Designing a minibinder against an Activator of Hsp90 ATPase homologue domain

The target is an Activator of Hsp90 ATPase homologue 1/2-like C-terminal domain-containing protein from Kiloniella.

Target sequence: MEQAEFTLVIERVFDAPREQVWKAWTDRDIRMQWLSPKDFSVRQDDGRICAGHEYKACMISSAGKESRYAGEYREVKEPEKLVFTHTWQNDTCGVPYIETLCTVLLEETVDGKTKMIFTQAGLRSADARRSHNGGWSECFDKLQAVV

Starting minibinder: MKKEKDDENYKDNEESRKEALEDMEEALEELKEYLEEVKENLKKYTVEDIKKAYSTFVNDYGPGGFYSSEKVDELEKEVKELIKEVKELQKKLQ

Structure prediction before any mutation:
Amino acid sequence: MEQAEFTLVIERVFDAPREQVWKAWTDRDIRMQWLSPKDFSVRQDDGRICAGHEYKACMISSAGKESRYAGEYREVKEPEKLVFTHTWQNDTCGVPYIETLCTVLLEETVDGKTKMIFTQAGLRSADARRSHNGGWSECFDKLQAVV
Amino acid sequence: MKKEKDDENYKDNEESRKEALEDMEEALEELKEYLEEVKENLKKYTVEDIKKAYSTFVNDYGPGGFYSSEKVDELEKEVKELIKEVKELQKKLQ
């Protein structure tokens, strides 16, 4: 059984208490300010964060192009762990997208900041890992600005 | 965090973002060349051939490319049209 899987790992330290970073992930109004790459905005139809709950979201480019995605929250352990699935949902001519699993871990640092370890498992190539690293990294740059 | 994981995964930095964009542009050009071949040789290709090529691109880079490219929009439209043309040709041949 050979299935090549690639895991993306991004570590960031945010200059904010863990509770603020957790709120930025779980409060819909705050999340809509940062959960998109540079030059994208985002909307999400459902803001509830609880295990078993499904979500749909859409990133919108400056040119108006929509990139839709959806998933399910699998674990919600306030204030330290959020696990959710992520699958692109755009009509791709009948071609299915690959579901991945994202994990957010938040740890307090001794100086009152927050270390976040973000992972995305189940990517199918090094190119996918590299491209998703770029996209998520731009989101997390914006996250720092709202916490 | 183990050092081996950091060495194997792309870390957040500007070089990684630039490289991903360049990789996407190269993949886009390769797919466009493939689609031109399909256009000129419709009988040689199936819907599944076209879908497989497109699937690799969109699963690597997302439906519109993470970096907002009009060329990706044009590519998607071209793929939809070619699939439609191949389906119509297959119906006529059966």
């Amino acid at each position: 059984m050979e299935q090549a899987e690639f895991t993306l790992v991004i570590e960031r330290v945010f200059d904010a208490p863990r509770e603020q970073v957790w709120k930025a992930w779980t409060d819909r109004d705050i999340r809509m300010q940062w959960l998109s790459p540079k030059d994208f905005s985002v909307r999400q139809d459902d803001g509830r964060i609880c295990a078993g709950h499904e979500y749909k979201a859409c990133m919108i480019s400056s040119a108006g192009k929509e990139s839709r995605y959806a998933g399910e929250y699998r674990e919600v352990k306030e204030p330290e762990k959020l696990v959710f699935t992520h699958t692109w949902q755009n009509d791709t001519c009948g071609v299915p997208y690959i579901e991945t699993l994202c994990t957010v871990l938040l740890e307090e640092t001794v100086d009152g900041k927050t270390k976040m370890i973000f992972t995305q498992a189940g990517l199918r190539s090094a190119d996918a890992r590299r491209s998703h690293n770029g996209g998520w990294s731009e989101c997390f740059d914006k996250l720092q600005a709202v916490v | 965090m183990k050092k081996e994981k950091d060495d194997e995964n792309y870390k957040d930095n500007e070089e990684s973002r630039k490289e991903a964009l360049e990789d996407m542009e190269e993949a886009l050009e390769e797919l466009k060349e493939y689609l031109e071949e399909v256009k000129e040789n419709l009988k040689k290709y199936t819907v599944e051939d076209i879908k497989k090529a497109y699937s690799t691109f969109v699963n690597d880079y997302g439906p519109g490319g993470f970096y907002s490219s009009e060329k990706v929009d044009e590519l998607e439209k071209e793929v939809k049209e070619l699939i439609k043309e191949v389906k119509e040709l297959q119906k006529k041949l059966q």

All structures and outcomes described here are computed predictions, and none comes from an experiment.

Upon the mutations Phe66→Tyr, Tyr67→Phe and Ile83→Met, the complex is predicted to form about as readily as with the starting design. Binder Phe66, in helix 4, rests against target Trp88, Ser131 and His132, whereas tyrosine meets Pro37, Gly134 and Gly135. The ring at loop position 67 settles against target Ser131, and residue 83, in helix 5, only grazes Cys93 either way. These conservative swaps seem to trade contacts without net gain, so the start remains the working design.

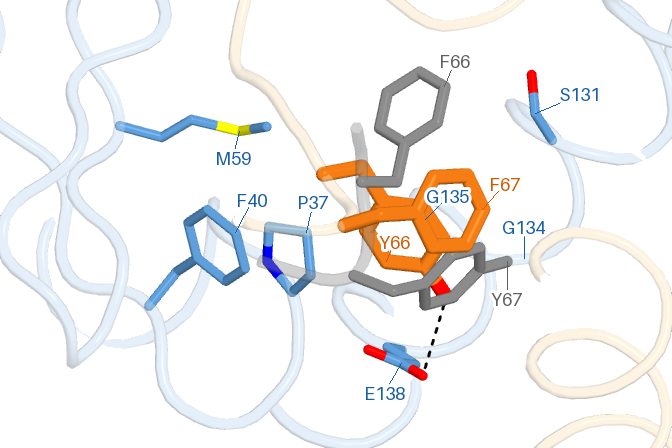
Phe66→Tyr and Tyr67→Phe near target Pro37, Ser131, Gly134 and Gly135, with old side chains gray, new ones orange and target residues blue. Here and below, any dashes link polar atoms that lie close in one sampled model; a bond that most other predictions lack is treated as absent in the text.

The next variant carries Arg17→Leu and Gly62→Leu, and matches the working design in predicted binding. In helix 2, leucine gives up most of the arginine's contact with target Glu138. In helix 4, Leu62 brushes target Tyr97 where glycine brushed Trp88. The binder shifts, exchanging some hydrogen bonds for others, and neither leucine finds a snug site. Neither is kept.

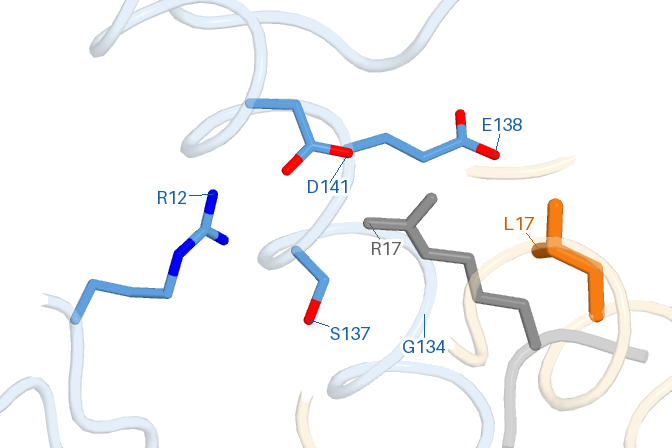
Arg17→Leu beside target Gly134, Ser137 and Glu138.

After Lys11→Met and Arg17→Tyr, the binder is expected to hold the target more loosely than the working design does. It has no reliable predicted placement. Lys11, in a binder loop, had no lasting contact, while Arg17 lay against target Glu138. Losing positive charge alone is a poor explanation, since the Leu17 variant held level; tyrosine's bulk or the change at 11 may matter.

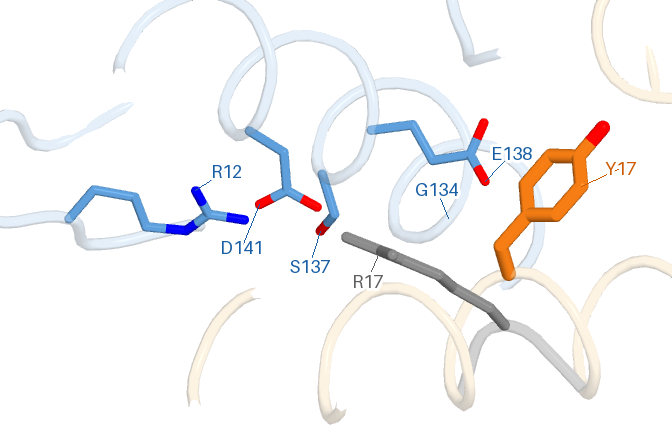
Arg17→Tyr with target Ser137, Glu138 and Asp141.

Upon Tyr10→Ser and Tyr54→Gln, the complex is predicted to form far less readily, with no dependable arrangement of the two chains. Binder Tyr10, in helix 1, made no steady target contact, but Tyr54, in helix 3, covered target Thr92 and Cys93. Replacing that broad ring with a flexible amide is the likelier cause, although the pair cannot be separated.

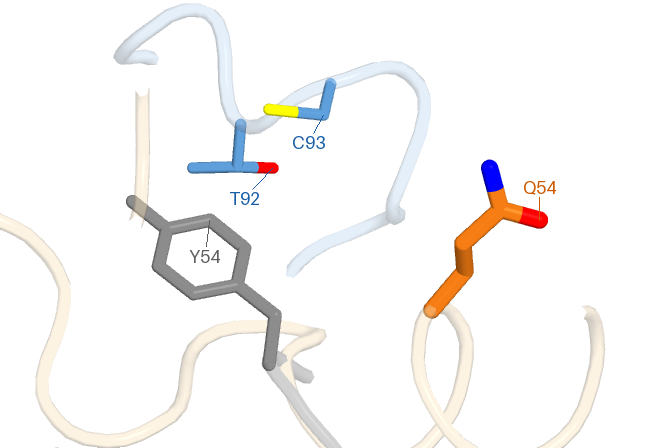
Tyr54→Gln laid onto the earlier pose, beside target Thr92 and Cys93.

Carrying Asp12→Leu and Tyr67→Lys, the binder underperforms the working design in predicted binding. Its position on the target becomes uncertain. Both sites are in binder loops: Asp12 had no stable partner, and Tyr67 lightly touched target Ser131, Gly134, Gly135 and Glu138. A ring may suit this glycine-rich surface better than a charged chain.

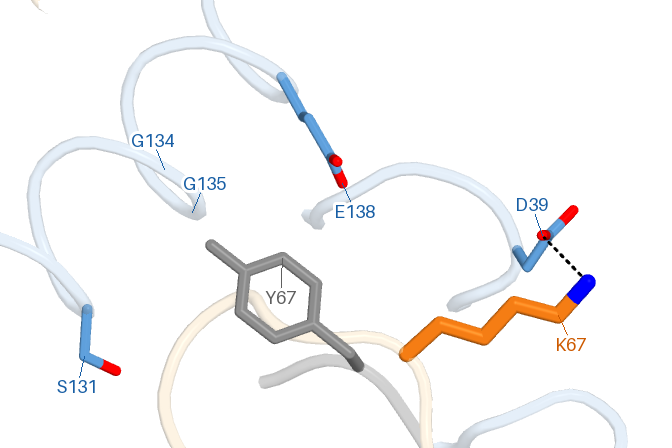
Tyr67→Lys near target Ser131, Gly134, Gly135 and Glu138.

After Gly65→Ala and Tyr67→Lys, the modelled hold on the target is looser than the working design's. Binder residue 65, in helix 4, trades a faint touch on target Phe40 for one on Ser131. Lys67 ends up near target Lys65, where like charges should repel, and the shifted binder loses the hydrogen bond from its Asp60 backbone to Ser131. Both Lys67 variants are set aside, which casts suspicion on that residue without isolating it.

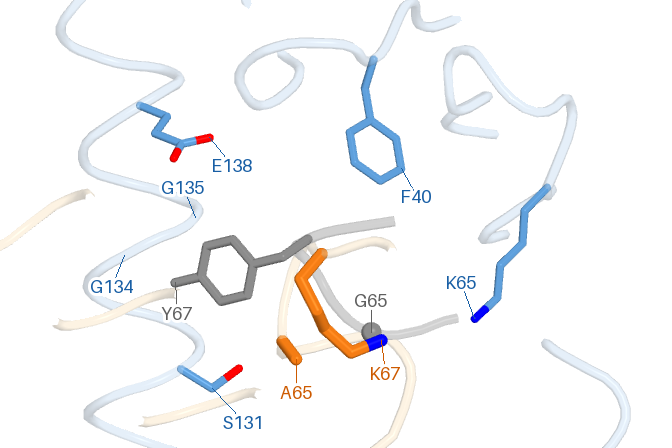
Gly65→Ala and Tyr67→Lys among target Phe40, Lys65 and Ser131.

Upon Gly62→Pro and Lys80→Pro, the complex is predicted to form more readily. Where glycine hardly reached target Trp88, Pro62 lies against both Trp88 and His132. Proline's compact ring stacks well on aromatic side chains and may also steady the start of helix 4. Residue 80, in helix 5, keeps its contact with target Cys93. The binder shifts, and its Pro63 and Phe66 leave Trp88. Credit belongs to the pair, and both prolines enter the working design.

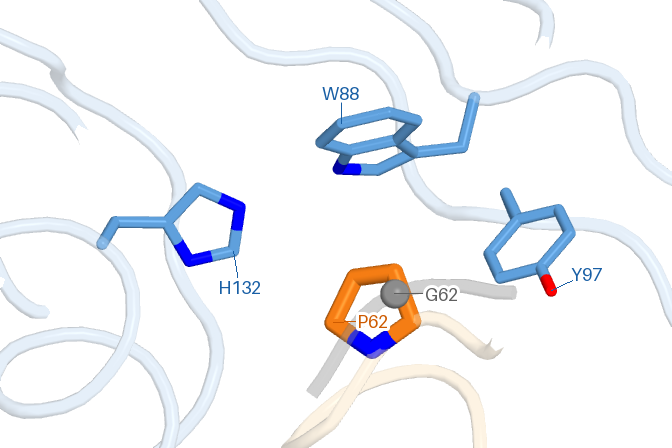
Gly62→Pro with target Trp88, Tyr97 and His132.

With Tyr10→Glu and Pro63→Gly, the binder outperforms the working design in predicted binding. Residue 10 stays clear of the target. In helix 4, Pro63 rested on target Tyr97, while glycine merely skims Ser131 and His132. Yet as the binder resettles, its Phe66 regains target Trp88 and its Gly65 backbone hydrogen-bonds to Ser67. Glycine's flexibility plausibly lets its neighbours fit better, though Glu10 may contribute indirectly. Both mutations are carried forward.

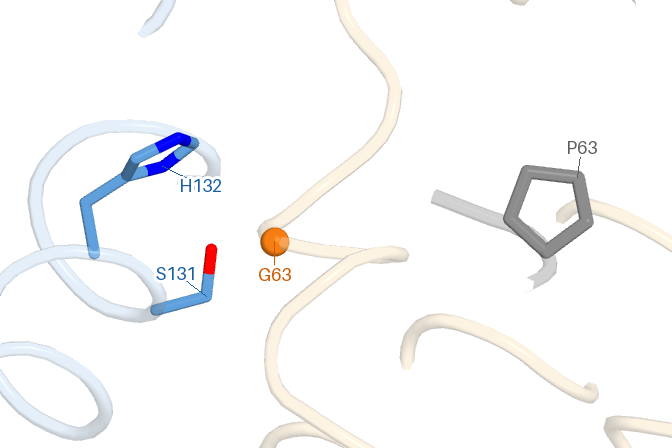
Pro63→Gly near target Ser131 and His132, with the old binder laid onto the new pose.

After Ala20→Gly and Val58→Lys, the binder is expected to grip more loosely than the working design. Val58, in helix 3, nestled among target Thr92, Val95 and Tyr97; here lysine keeps only Tyr97. Residue 20 has no steady contact either way, but glycine could weaken helix 2. Hydrogen bonds from binder Gly65 and Tyr67 also disappear, and the variant is dropped.

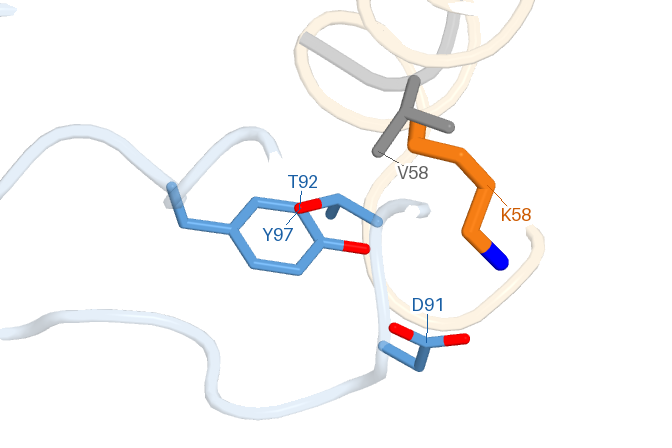
Val58→Lys near target Asp91, Thr92 and Tyr97, with the old binder laid onto the new pose.

Upon Pro62→Ile and Ser68→Gln, the complex is predicted to form less readily. Pro62 by now only skirts target Ala128 and Ser131, and isoleucine reaches Trp88 and Asn90 instead. In the binder's loop, glutamine still touches target Phe40 but loses serine's hydrogen bond to Ser61. The binder moves, and its Phe66 leaves Pro37 and Trp88. The larger side chains appear to gain contacts at a neighbour's expense.

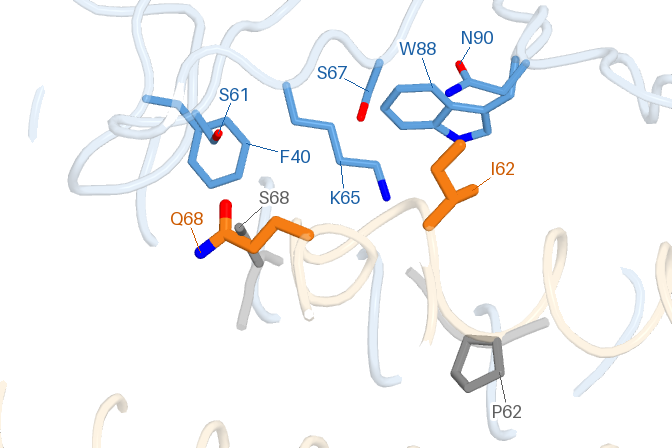
Pro62→Ile and Ser68→Gln near target Phe40, Ser61, Trp88 and Asn90, with the old binder laid onto the new pose.

A variant carrying Gly64→Asp, Gly65→Leu and Phe66→Ile falls far below the working design in predicted binding. No trustworthy placement emerges. In helix 4, the two glycines made backbone hydrogen bonds to target Lys65 and Ser67, and Phe66 filled a pocket lined by Pro37, Met59, Trp88, His132, Gly135 and Trp136. Added side chains probably crowd this close approach, while isoleucine lacks the ring's reach.

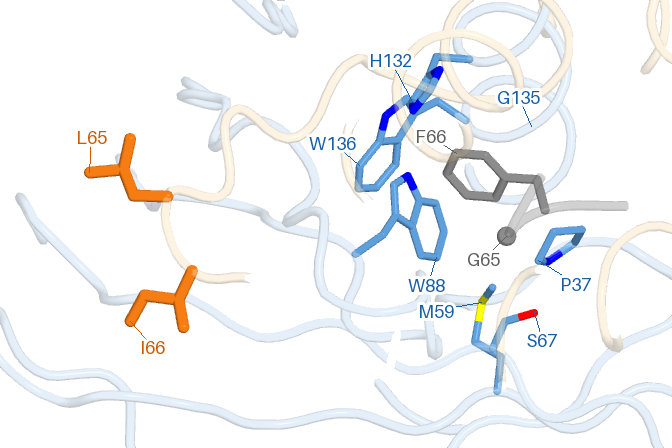
Gly65→Leu and Phe66→Ile laid onto the earlier pose, among target Pro37, Met59, Ser67, Trp88 and Trp136.

After Arg17→Thr and Glu19→Gln, both in helix 2, the predicted grip is looser than the working design's. Arg17 now forms a salt bridge with target Glu138, which short, neutral threonine cannot replace; it just brushes Gly134. Gln19 gains a contact with target Arg130, but the binder's Gly65 loses its bond to Ser67. Arginine may matter more in this pose than it did at the start.

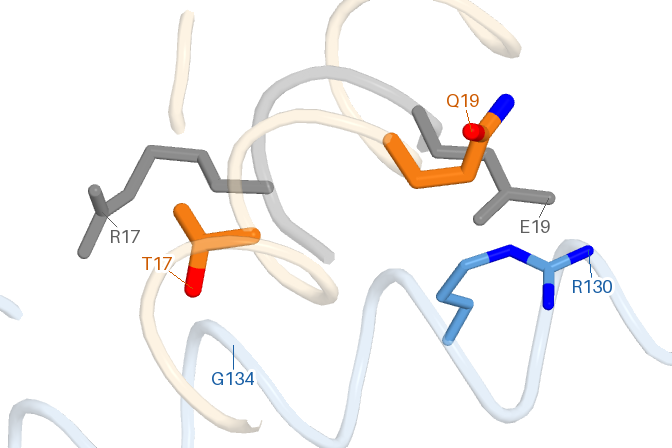
Arg17→Thr and Glu19→Gln near target Arg130 and Gly134, with the old binder laid onto the new pose.

Upon Asn59→Ala, Pro62→Met and Asp73→Asn, the complex is expected to form far less readily, and its geometry is left unresolved. Binder Asn59, in helix 3, lay against target Ile98 and Arg124, Pro62 constrained the backbone, and Asp73, in helix 5, formed a salt bridge with target Lys65. Packing, rigidity and charge all change at once, so no single cause can be named.

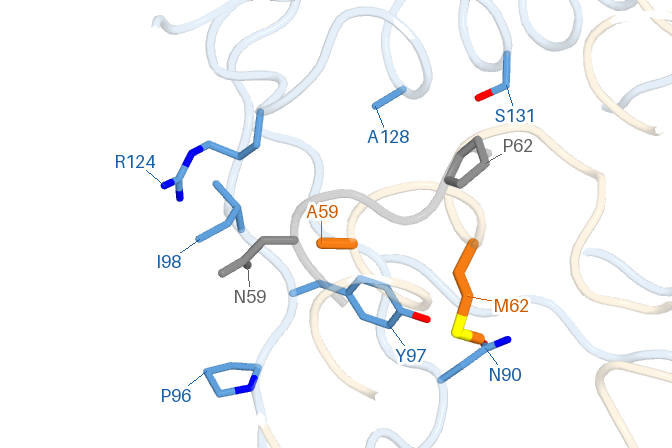
Asn59→Ala and Pro62→Met laid onto the earlier pose, near target Ile98, Arg124, Ala128 and Ser131.

Bearing Phe66→Ala and Asp73→Glu, the binder greatly underperforms the working design in predicted binding. It shifts so that neither new residue keeps a steady target contact, and its Gly65 and Tyr67 lose hydrogen bonds. Glutamate preserves the charge that paired with target Lys65, whereas alanine leaves the hydrophobic pocket around Trp88 and Trp136 unfilled. The missing ring is thus the stronger suspect.

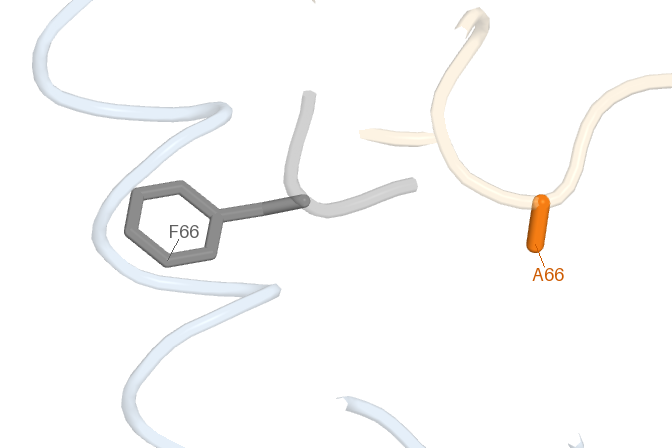
Phe66→Ala, with the old binder laid onto the new pose and no target residue close enough to draw.

After Asp12→Trp, Ala20→Leu and Val58→Lys, the binder is predicted to hold the target more tightly than the working design does. Two previously idle positions engage a target helix: Trp12 covers Gly134 and Glu138 and hydrogen-bonds to the latter, and Leu20 leans on Ser131. Lys58 retains valine's contacts with target Val95 and Tyr97, while its charged tip forms a salt bridge with Asp91 and a hydrogen bond to the Val95 backbone. The same lysine lacked these bonds in the variant with Gly20, so its value seems to depend on context. All three mutations join the working design.

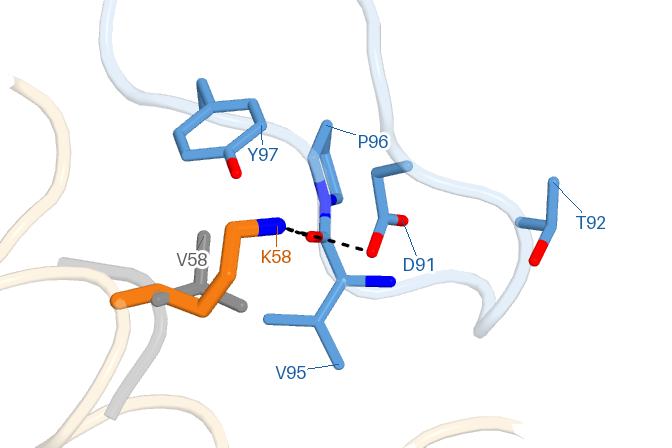
Val58→Lys with target Asp91, Val95 and Tyr97.

Upon Asp60→Gln and Gly65→Asp, the complex is predicted to form far less readily. Gln60, in helix 3, removes a like-charge encounter with target Asp127, and Asp65 gains a salt bridge with target Lys65. However, the Gly65 backbone bond to Ser67 goes, and binder Tyr54 and Lys58 both lose target Asp91. Attractive new charge pairings apparently cannot make up for a disturbed fit.

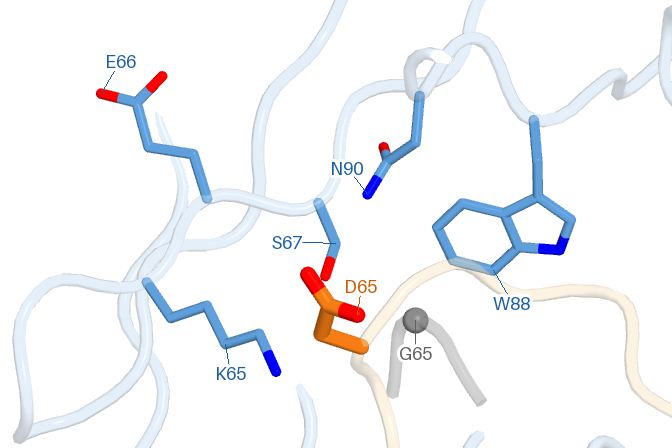
Gly65→Asp near target Lys65, Ser67 and Trp88.

The variant with Glu14→Asn, Lys58→Met and Tyr67→Ala trails the working design by a wide margin in predicted binding. In helix 2, Asn14 gives up a salt bridge with target Lys38. Met58 keeps Tyr97 but has no charge to offer Asp91. Ala67 loses tyrosine's hydrogen bonds to target Lys65 and the backbone of Ser131 and Gly135. Each mutation removes polar anchoring, and the losses probably add up.

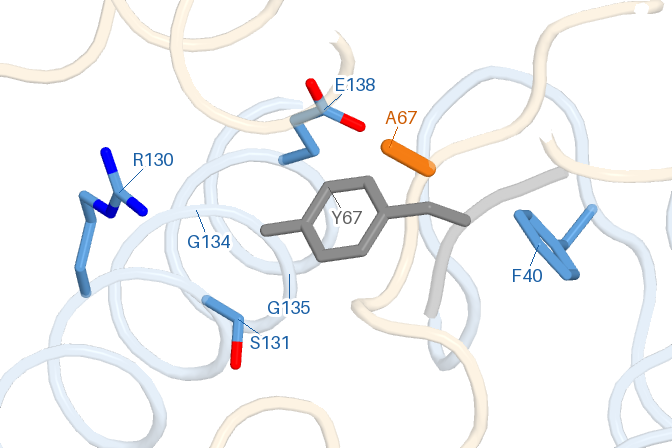
Tyr67→Ala near target Phe40, Ser131 and Gly135.

After Asp23→Asn and Phe66→Met, the binder's modelled hold is far looser than the working design's. In helix 2, residue 23 exchanges a salt bridge with target Arg130 for a hydrogen bond to Asp127. Methionine touches only Pro37 and Gly135 of the pocket that phenylalanine filled, suggesting that hydrophobicity without the ring's shape is insufficient. The binder shifts, also breaking the salt bridges from its Glu14 and Arg17.

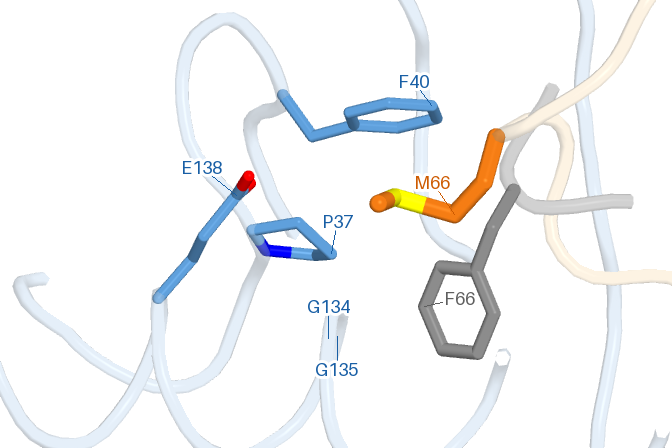
Phe66→Met near target Pro37 and Gly135, with the old binder laid onto the new pose.

The best design overall combines Tyr10→Glu, Asp12→Trp, Ala20→Leu, Val58→Lys, Gly62→Pro, Pro63→Gly and Lys80→Pro. It is predicted to bind far better than the start, with a confidently modelled interface.

Final sequence: MKKEKDDENEKWNEESRKELLEDMEEALEELKEYLEEVKENLKKYTVEDIKKAYSTFKNDYPGGGFYSSEKVDELEKEVPELIKEVKELQKKLQ

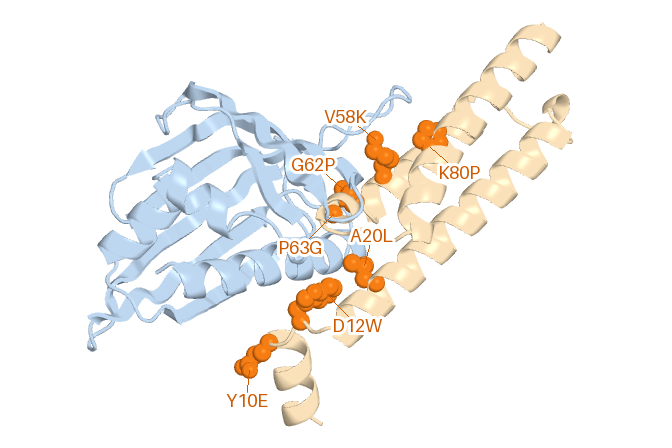
The final complex, with the target pale blue, the binder pale orange and side chains that differ from the start as orange spheres.

For this target, the predictions favor an aromatic ring at binder position 66, with phenylalanine filling the pocket around target Trp88, His132 and Trp136. Around it they favor proline at 62, glycines at 63 to 65, a ring at 67 and a small hydrogen-bonding serine at 68. Binder Tyr54 and Lys58 suit the target loop from Asp91 to Tyr97, while Trp12 and Leu20 cover the helix bearing Ser131 and Gly134. Complementary charges complete the interface: binder Glu14, Arg17 and Asp23 meet target Lys38, Glu138 and Arg130, and binder Asp73 and Glu76 meet target Lys65.

The predictions disfavor nonaromatic residues at 66, side chains at 65, lysine or alanine at 67, and the loss of the Tyr54 ring or of established salt bridges. Because every variant changes several residues together, these preferences are inferences from combinations.